# Refining a minibinder against RraB, one mutant at a time

A tryptophan, set in a strand between a phenylalanine and a glutamate, marks the binding site on our target, the ribonuclease E inhibitor RraB from Ruegeria. Every structure and outcome here comes from computation, not from a laboratory measurement.

Target sequence: MKSETYTEPSEALIAENAIIFQRFEENGVDLRQKLSFEFTIEFPSKQDAEAFVDQARALMRSIEADHRLGKSDATLFCDEDEESVDVTYSVSAKAEVRLISMIEQTLGNLAADHGGSECFWEFPDPANAELSVNSVEELKR

Starting minibinder, 89 residues: MSVRERARRLRRILRDSMGLVLLYNTGPEEEKEGVREELFRRIRESEFYQKHEEELREFLENFSLPDRLTIRPRMDYEREIERYREAVQ

In silico complex, binder last:
């Protein structure tokens, strides 16, 4: 039996993320704008990562449709000296606690079925745009 | 190992110190330097850094933590902050 529905986040996760967002805001991060959230999970192999993405697409399309989000994007990072593979889902969204928590829970639950790690998320702070440019240049080196 | 891979792996290590990342990002200014020093110490003590020390030492000398790291901390981050503050008193 396949689940085609995304996961309602636990109230504990929502409460934790609400506190985290409040702390970012207290330190000057502007959460009123759309941000590029990056949800990352590590998998033990490329096959596991690809299987995860194949199933995650349908769930993310449902979330996008129901919450009127733009198309999310998945990227795989394969390290040369390791078999493990990271999958990063990039989602442009406002920092709505329930929405971000739902994506975190949904991807995390699916990832567990494929041997994935806990789901981590972050977003670039647009106020650090100059630092982001420098970081890209450093990454190219 | 590419620069991108190095940066990604170092950020992974910082995610394992989420309480300190949050404290660095959102905490009192007077704690920033101490927290920064502790974060770099944890990077240098990691297995990844020790395996690649020659390569990463030069990288870290030219790498700056952004003024704000907006990374979701793992659970128990408040206990991590408490332990850090007790250790530095």
């Amino acid at each position: 039996m396949k689940s085609e529905t995304y996961t309602e986040p636990s109230e504990a996760l929502i409460a934790e993320n609400a506190i985290i967002f409040q702390r970012f805001e207290e330190n000057g991060v502007d959460l009123r704008q759309k941000l590029s959230f990056e949800f990352t999970i590590e998998f033990p192999s490329k096959q596991d990562a690809e299987a995860f993405v194949d199933q995650a697409r349908a769930l993310m399309r449902s979330i996008e449709a129901d919450h009127r989000l733009g198309k999310s994007d998945a990227t795989l990072f394969c390290d040369e000296d390791e078999e493990s593979v990271d999958v990063t889902y990039s989602v442009s969204a406002k920092a709505e606690v329930r929405l971000i928590s739902m994506i975190e829970q949904t991807l995390g639950n699916l990832a567990a079925d494929h041997g994935g790690s806990e789901c981590f998320w972050e977003f670039p702070d647009p106020a650090n745009a100059e630092l982001s440019v420098n970081s890209v240049e450093e990454l190219k080196r | 190992m590419s620069v991108r891979e190095r940066a990604r792996r170092l950020r992974r290590i910082l995610r394992d110190s989420m309480g300190l990342v949050l404290l660095y990002n959102t905490g009192p200014e007077e704690e920033k330097e101490g927290v920064r020093e502790e974060l770099f110490r944890r990077i240098r003590e990691s297995e990844f850094y020790q395996k690649h020390e020659e390569e990463l030492r030069e990288f870290l000398e030219n790498f700056s933590l952004p003024d704000r790291l907006t990374i979701r901390p793992r659970m128990d981050y408040e206990r991590e902050i408490e332990r850090y503050r007790e250790a530095v008193q």

Each mutant is built on the best design so far, called the reference, and compared with it. Changes are always in the binder and carry forward only when a mutant becomes the reference.

## 1. R4L, N62F, L69F

Binder R4 grazes target F77 and L139, N62 grazes target E138, and loop residue L69 grazes target F24. With these changes, the binder is predicted to hold the target less firmly. L4 and F62 make no lasting contact. F69 packs against F24, but the binder shifts and its T70 loses its hydrogen bonds to target F123, which may outweigh the gain.

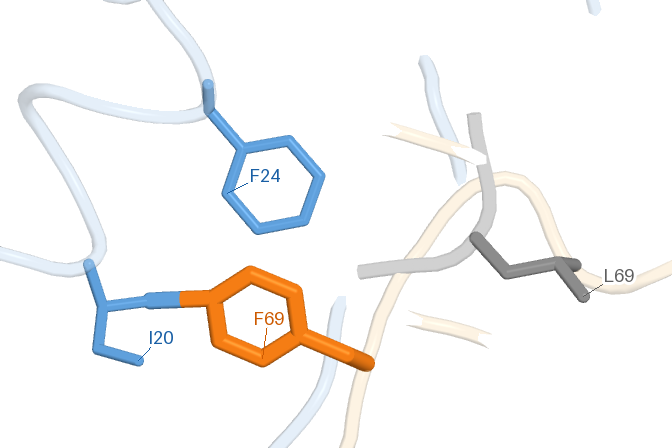
L69F near target I20 and F24, with the old side chain gray, the new one orange and target residues blue. Each close-up shows one of several predicted models, with close polar atoms joined by dashes; the discussion ignores those that don't recur across predictions.

## 2. L22F, N25Q, F63H, L69P

In the binder's second helix, L22 rests on target R23 and N25 hydrogen-bonds to target N27. F63 and L69 brush target E138 and F24, respectively. With these changes, the modelled hold tightens, and this mutant becomes the reference. F22 covers R23 and F24, and P69 meets F24 and N27, while Q25 and H63 touch little or nothing. Fuller packing around F24 may explain the gain, though no change is isolated.

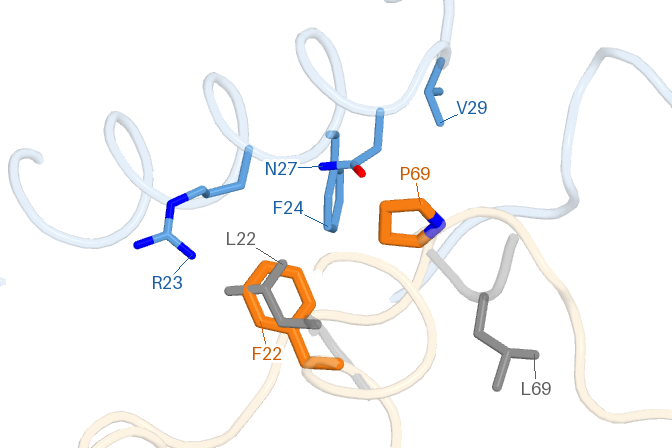
L69P and L22F beside target R23, F24, N27 and V29.

## 3. D67N

Binder D67 lies in a loop without a stable target contact. For D67N, predicted binding is far lower, and no reliable complex emerges. The contacts do not explain why removing this charge matters.

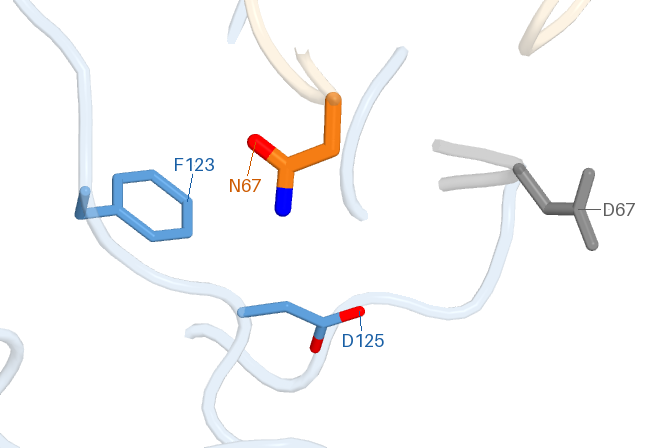
D67N near target F123 and D125.

## 4. Y77I

Y77, in the binder's fifth helix, leans on target I20. With Y77I, computed binding goes down. The contact disappears and the binder shifts, suggesting that isoleucine lacks the ring's reach.

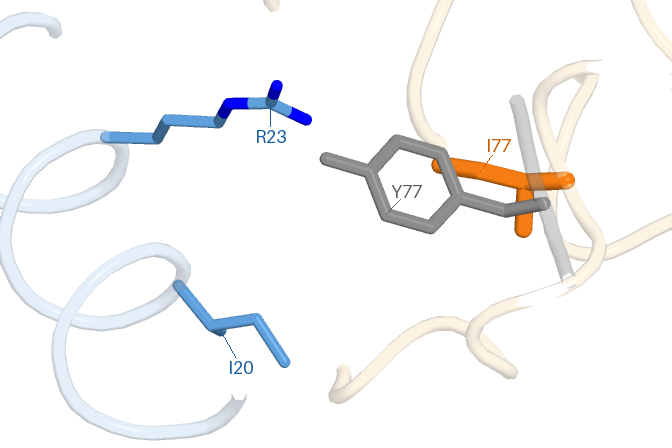
Y77I with target I20 and R23.

## 5. E5P, R9K, R15Q, R74Y

Binder E5 rests on target F77. R9 forms a salt bridge with target D79, R15 with E42 and D86, and R74 with E118; the last two also lie against target F120. Of the reference and this mutant, the better predicted binder is the reference, by far. K9 keeps its bridge, but Q15 and Y74 lose theirs, and P5 only skims F77. Lost charge pairing and a proline in a helix are both plausible causes.

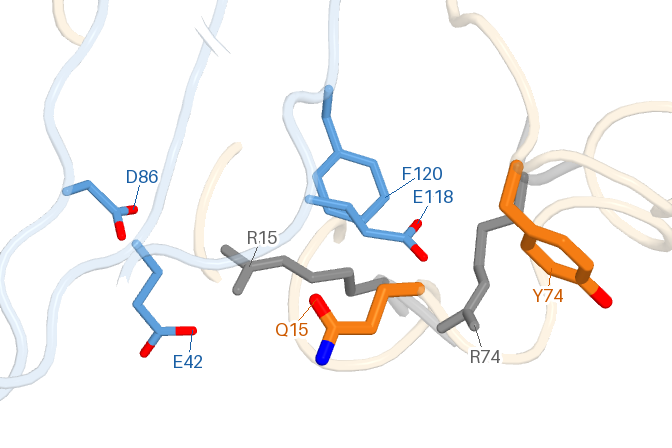
R15Q and R74Y with target E42, D86, E118 and F120.

## 6. R8K, K51R, P73F, E78A

Binder R8 packs against target F77 and pairs with D79 and D86. K51 pairs with target D81, P73 touches target I20, and E78 has no regular partner. These changes may leave the binder much less potent, according to the prediction. R51, F73 and A78 behave like their predecessors, but K8 loses its salt bridges and binder F22 leaves target R23 and F24. Either loss could contribute.

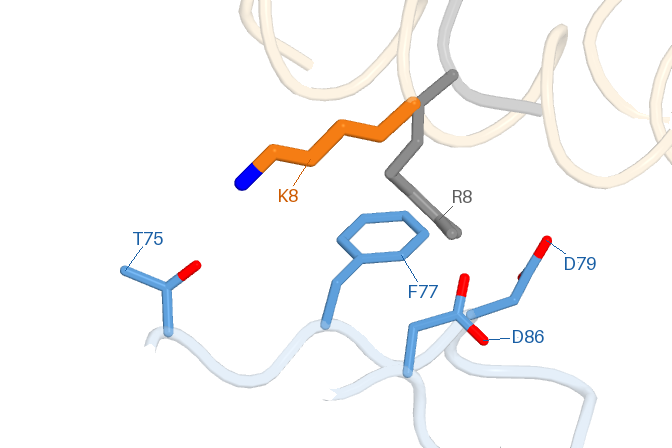
R8K with target T75, F77, D79 and D86.

## 7. Q25T

Binder Q25 only brushes target N27. With Q25T, the binder is expected to hold the target about as firmly, so the reference stays. Threonine is equally peripheral, which probably explains the tolerance.

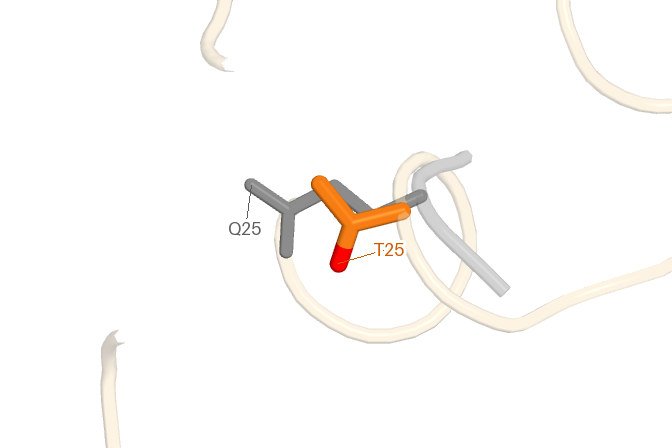
Q25T, with no target residue near enough to draw.

## 8. S2N, V3Y, Q25D, I71F

Binder S2 has no stable contact, V3 and Q25 graze target V136 and N27, and strand residue I71 packs against target E122. With these changes, the predicted hold loosens. N2 and D25 make only glancing contact, while Y3 reaches target L139 and K140 and F71 adds target F120. However, the binder shifts and its R8 leaves target F77, so the added bulk may displace useful packing.

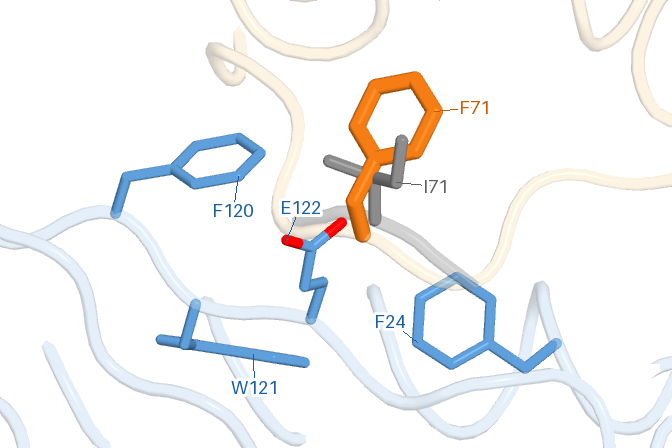
I71F among target F24, F120, W121 and E122.

## 9. R4A, M18Q, M75S

Binder R4 touches target V136, M18 has no consistent partner, and loop residue M75 rests on target E16. For this trio, computed binding is higher, making it the new reference. A4 hardly meets the target, Q18 packs against target F120, and S75 hydrogen-bonds to target E118 through backbone and side chain. A small hydroxyl plausibly suits that carboxylate, but the credit cannot be divided.

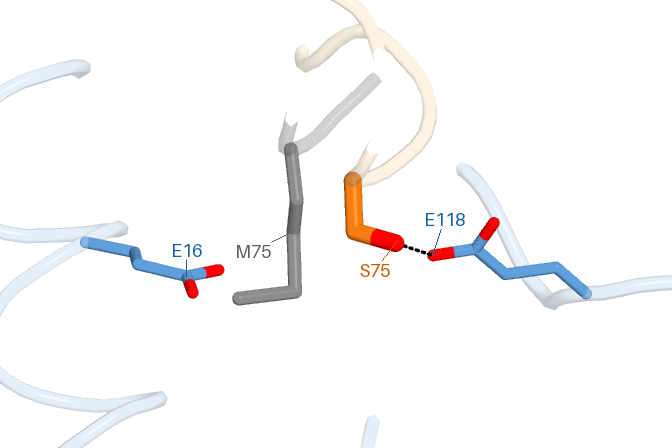
M75S with target E16 and E118.

## 10. V3I, R9K, R11P

In the binder's first helix, V3 has no lasting contact, R9 pairs with target D79 and D81, and R11 skims target E122. With these changes, predicted binding drops sharply. I3 and P11 find no partner, K9 keeps only D79, and binder R8 loses its bridge to D79. Proline, lacking a backbone NH, may distort the helix that presents these charges.

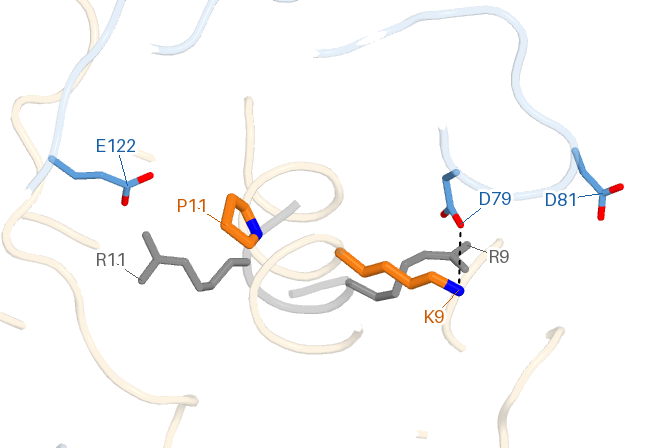
R9K and R11P with target D79, D81 and E122.

## 11. K51F, P69A, R74L

Binder K51 grazes target D81, P69 packs against target F24 and N27, and R74 against target E118. Between reference and mutant, the prediction strongly favors the reference. The mutant has no dependable placement, so there are no new contacts to interpret. Losing proline's rigidity or positive charge near acidic residues might be responsible.

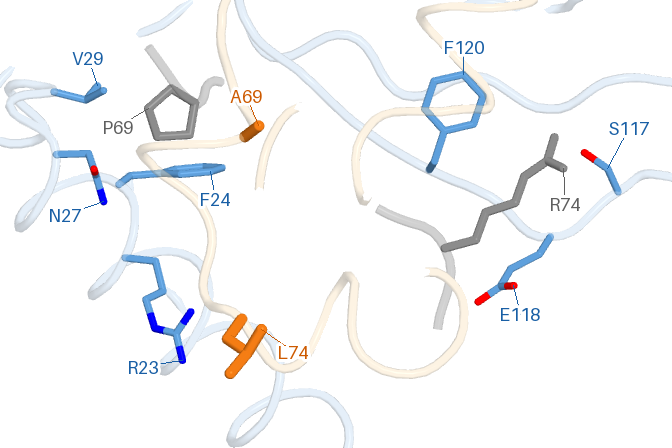
P69A and R74L with target R23, F24, N27, V29, S117, E118 and F120.

## 12. T70L

T70, in the binder's strand, hydrogen-bonds to the backbone of target F123 and packs against F123 and D125. T70L is predicted to render the binder more potent, and it becomes the reference. Leucine gives up the hydroxyl but keeps the backbone pairing and adds target F24 and V29. It probably fills this hydrophobic patch better than the shorter, polar threonine.

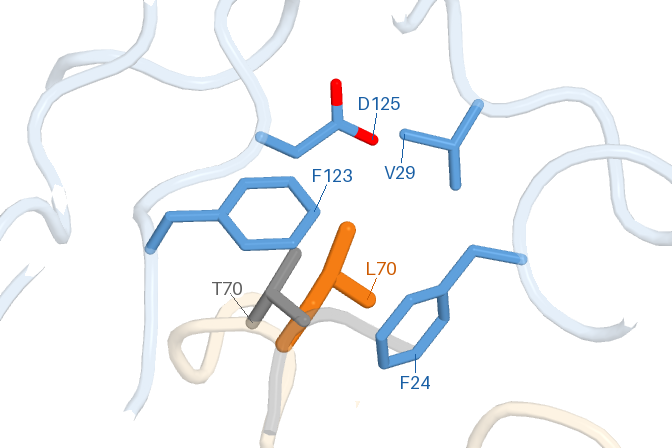
T70L among target F24, V29, F123 and D125.

## 13. Q18P

Q18, in the binder's second helix, lies against target F120. With Q18P, the modelled binder holds the target far less firmly. That contact vanishes, binder I71 also leaves F120, and binder S75 loses its backbone bond to target E118. Proline may disturb the helix as well as shorten the side chain.

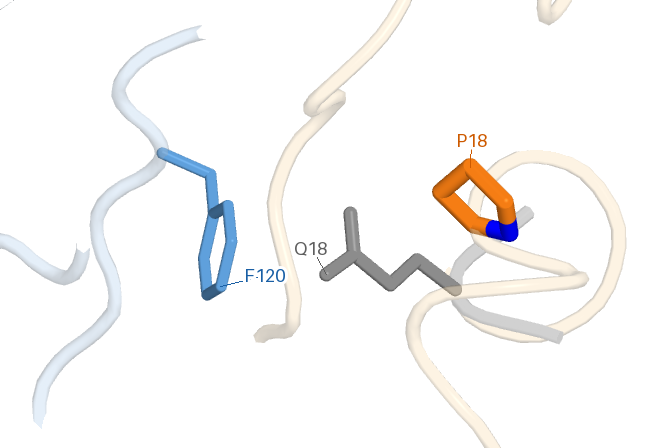
Q18P with target F120.

## 14. R9L, D67L, R72E, P73A

Binder R9 touches target F77, D67 touches target L131, and P73 brushes target I20 and F120. R72 pairs with target E16 and E104, hydrogen-bonds to N17 and the W121 backbone, and packs against I20 and W121. With these changes, the predicted hold loosens greatly, leaving no credible complex. Reversing a charge beside glutamates is an obvious suspect, but replacing D67 was already costly by itself.

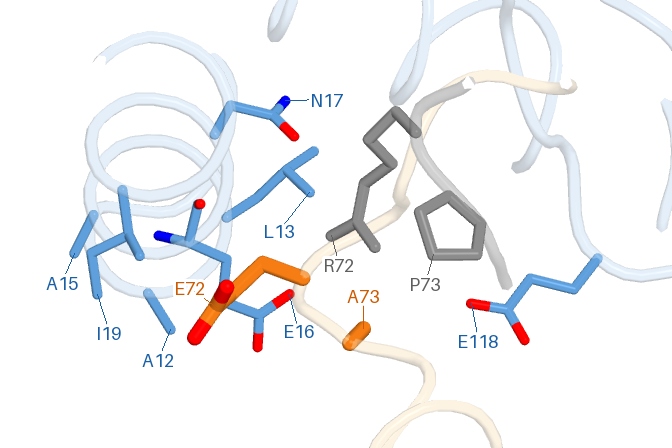
R72E and P73A with target A12, L13, A15, E16, N17, I19 and E118.

## 15. R11L, F48M, D67F, R74M

Binder R11 pairs with target E38 and E122 and contacts T88 and F120. F48 has no stable contact, D67 touches target L131, and R74 lies on target E118 and F120. For this set, expected binding is much lower, with no trustworthy placement. Removing arginines from an acidic interface may hurt, though D67 is again replaced too.

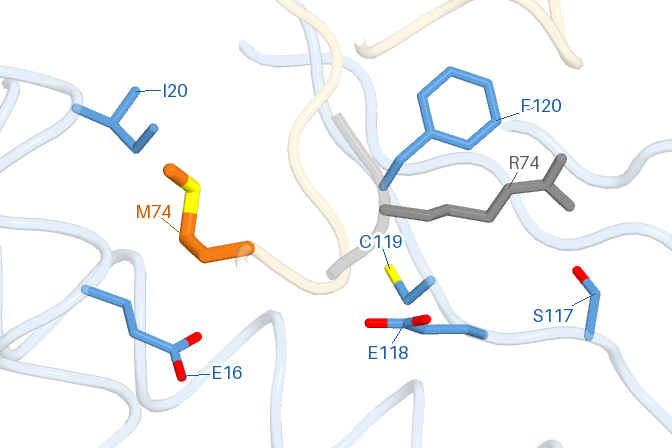
R74M with target E16, I20, S117, E118, C119 and F120.

## 16. A4K, Q18L, L70Y, R74H

Binder A4 grazes target E137, Q18 rests on target F120, L70 fills the patch around target F24 and F123, and R74 spans target E118 and F120. With these changes, computed binding falls steeply. K4 finds no partner, L18 keeps F120, and Y70 keeps leucine's contacts while adding a hydrogen bond to target D125. Binder H74 and I71 both lose F120, which may contribute, although the contacts poorly explain so large a fall.

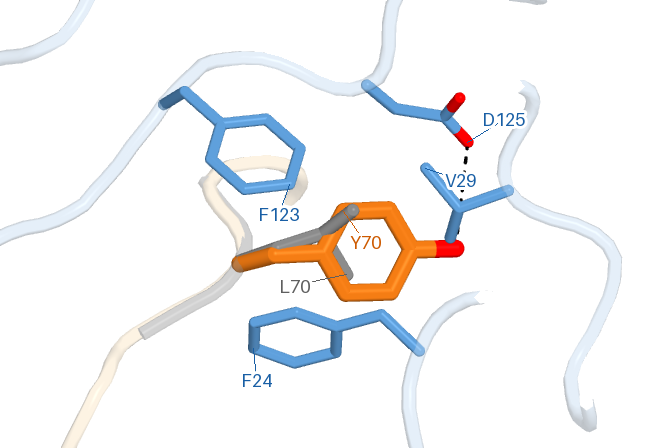
L70Y among target F24, V29, F123 and D125.

## 17. R12K

R12, in the binder's first helix, pairs with target D79, E82 and D86, hydrogen-bonds to S84 and packs against F77. Of the two designs, the better predicted binder is the R12K mutant, which becomes the reference. Lysine retains only the salt bridges, while binder R9 gains bridges to target D81 and E82. The slimmer side chain may leave its neighbor room to reach this acidic loop.

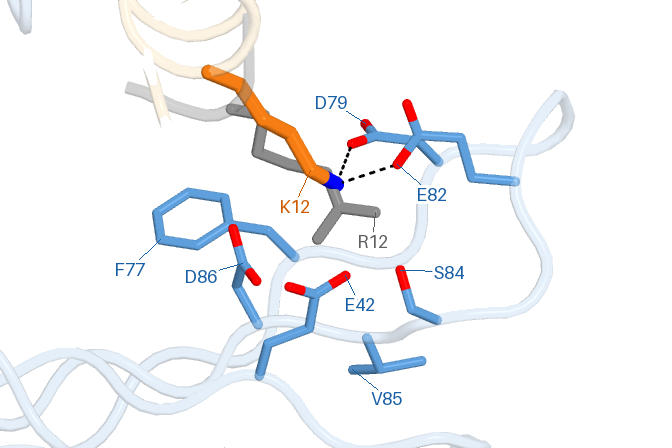
R12K with target E42, F77, D79, E82, S84, V85 and D86.

## 18. Q18N

Binder Q18 packs against target F120. Q18N is expected to make the binder less potent. Asparagine, one methylene shorter, seems unable to reach the ring. Binder R74 also leaves target E118 and F120, and binder Y77 leaves target I20.

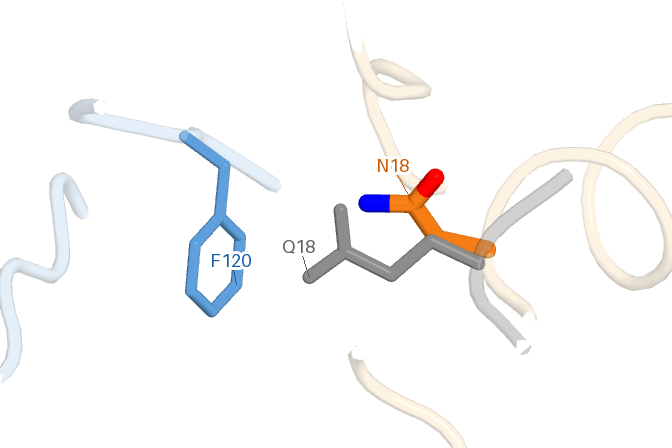
Q18N with target F120.

## 19. R15E

Binder loop residue R15 pairs with target E42 and D86 and rests on F120. With R15E, the binder is predicted to hold the target less firmly. Glutamate now faces those same acids, so repulsion probably replaces attraction, and new bridges from binder R11 and K12 do not make up for it.

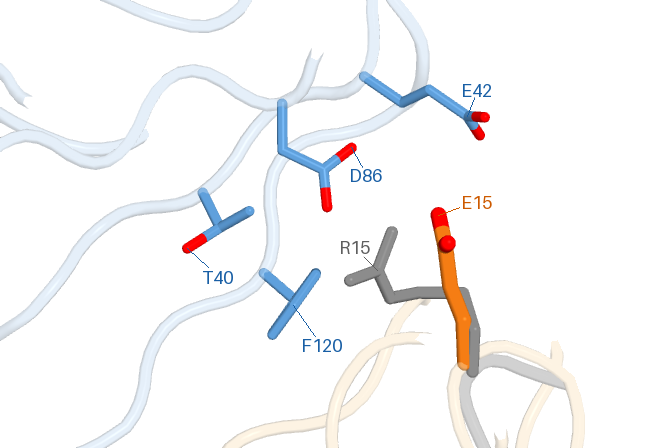
R15E with target T40, E42, D86 and F120.

## What this target wants from a binder

The best design is mutant 17, which carries R4A, R12K, M18Q, L22F, N25Q, F63H, L69P, T70L and M75S. It is predicted to bind far better than the start, with a confidently modelled interface.

Final sequence: MSVAERARRLRKILRDSQGLVFLYQTGPEEEKEGVREELFRRIRESEFYQKHEEELREFLENHSLPDRPLIRPRSDYEREIERYREAVQ

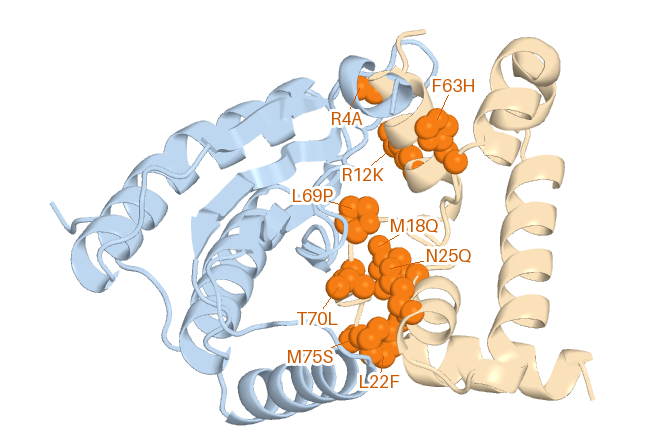
The final complex, with the target pale blue, the binder pale orange and side chains that differ from the start as orange spheres.

The predictions favor positive charge at binder positions 8, 9, 12 and 15, facing target E42, D79, D81, E82 and D86, with lysine preferred to arginine at 12. Binder R72 similarly pairs with target E16 and E104, though it was never tested alone.

They also favor a binder strand paired with the backbone of target W121 and F123, with leucine at 70 against target F24 and V29. Position 18 appears to need a side chain long enough to reach target F120, and tyrosine beats isoleucine at 77 beside target I20. Binder F22, P69 and S75 fit well, but their support comes from combined changes.

The predictions argue against an acid at binder position 15 and proline or asparagine at 18. They favor keeping binder D67, for reasons the contacts leave open, and, more tentatively, R74, since every mutant replacing it fared far worse alongside other changes.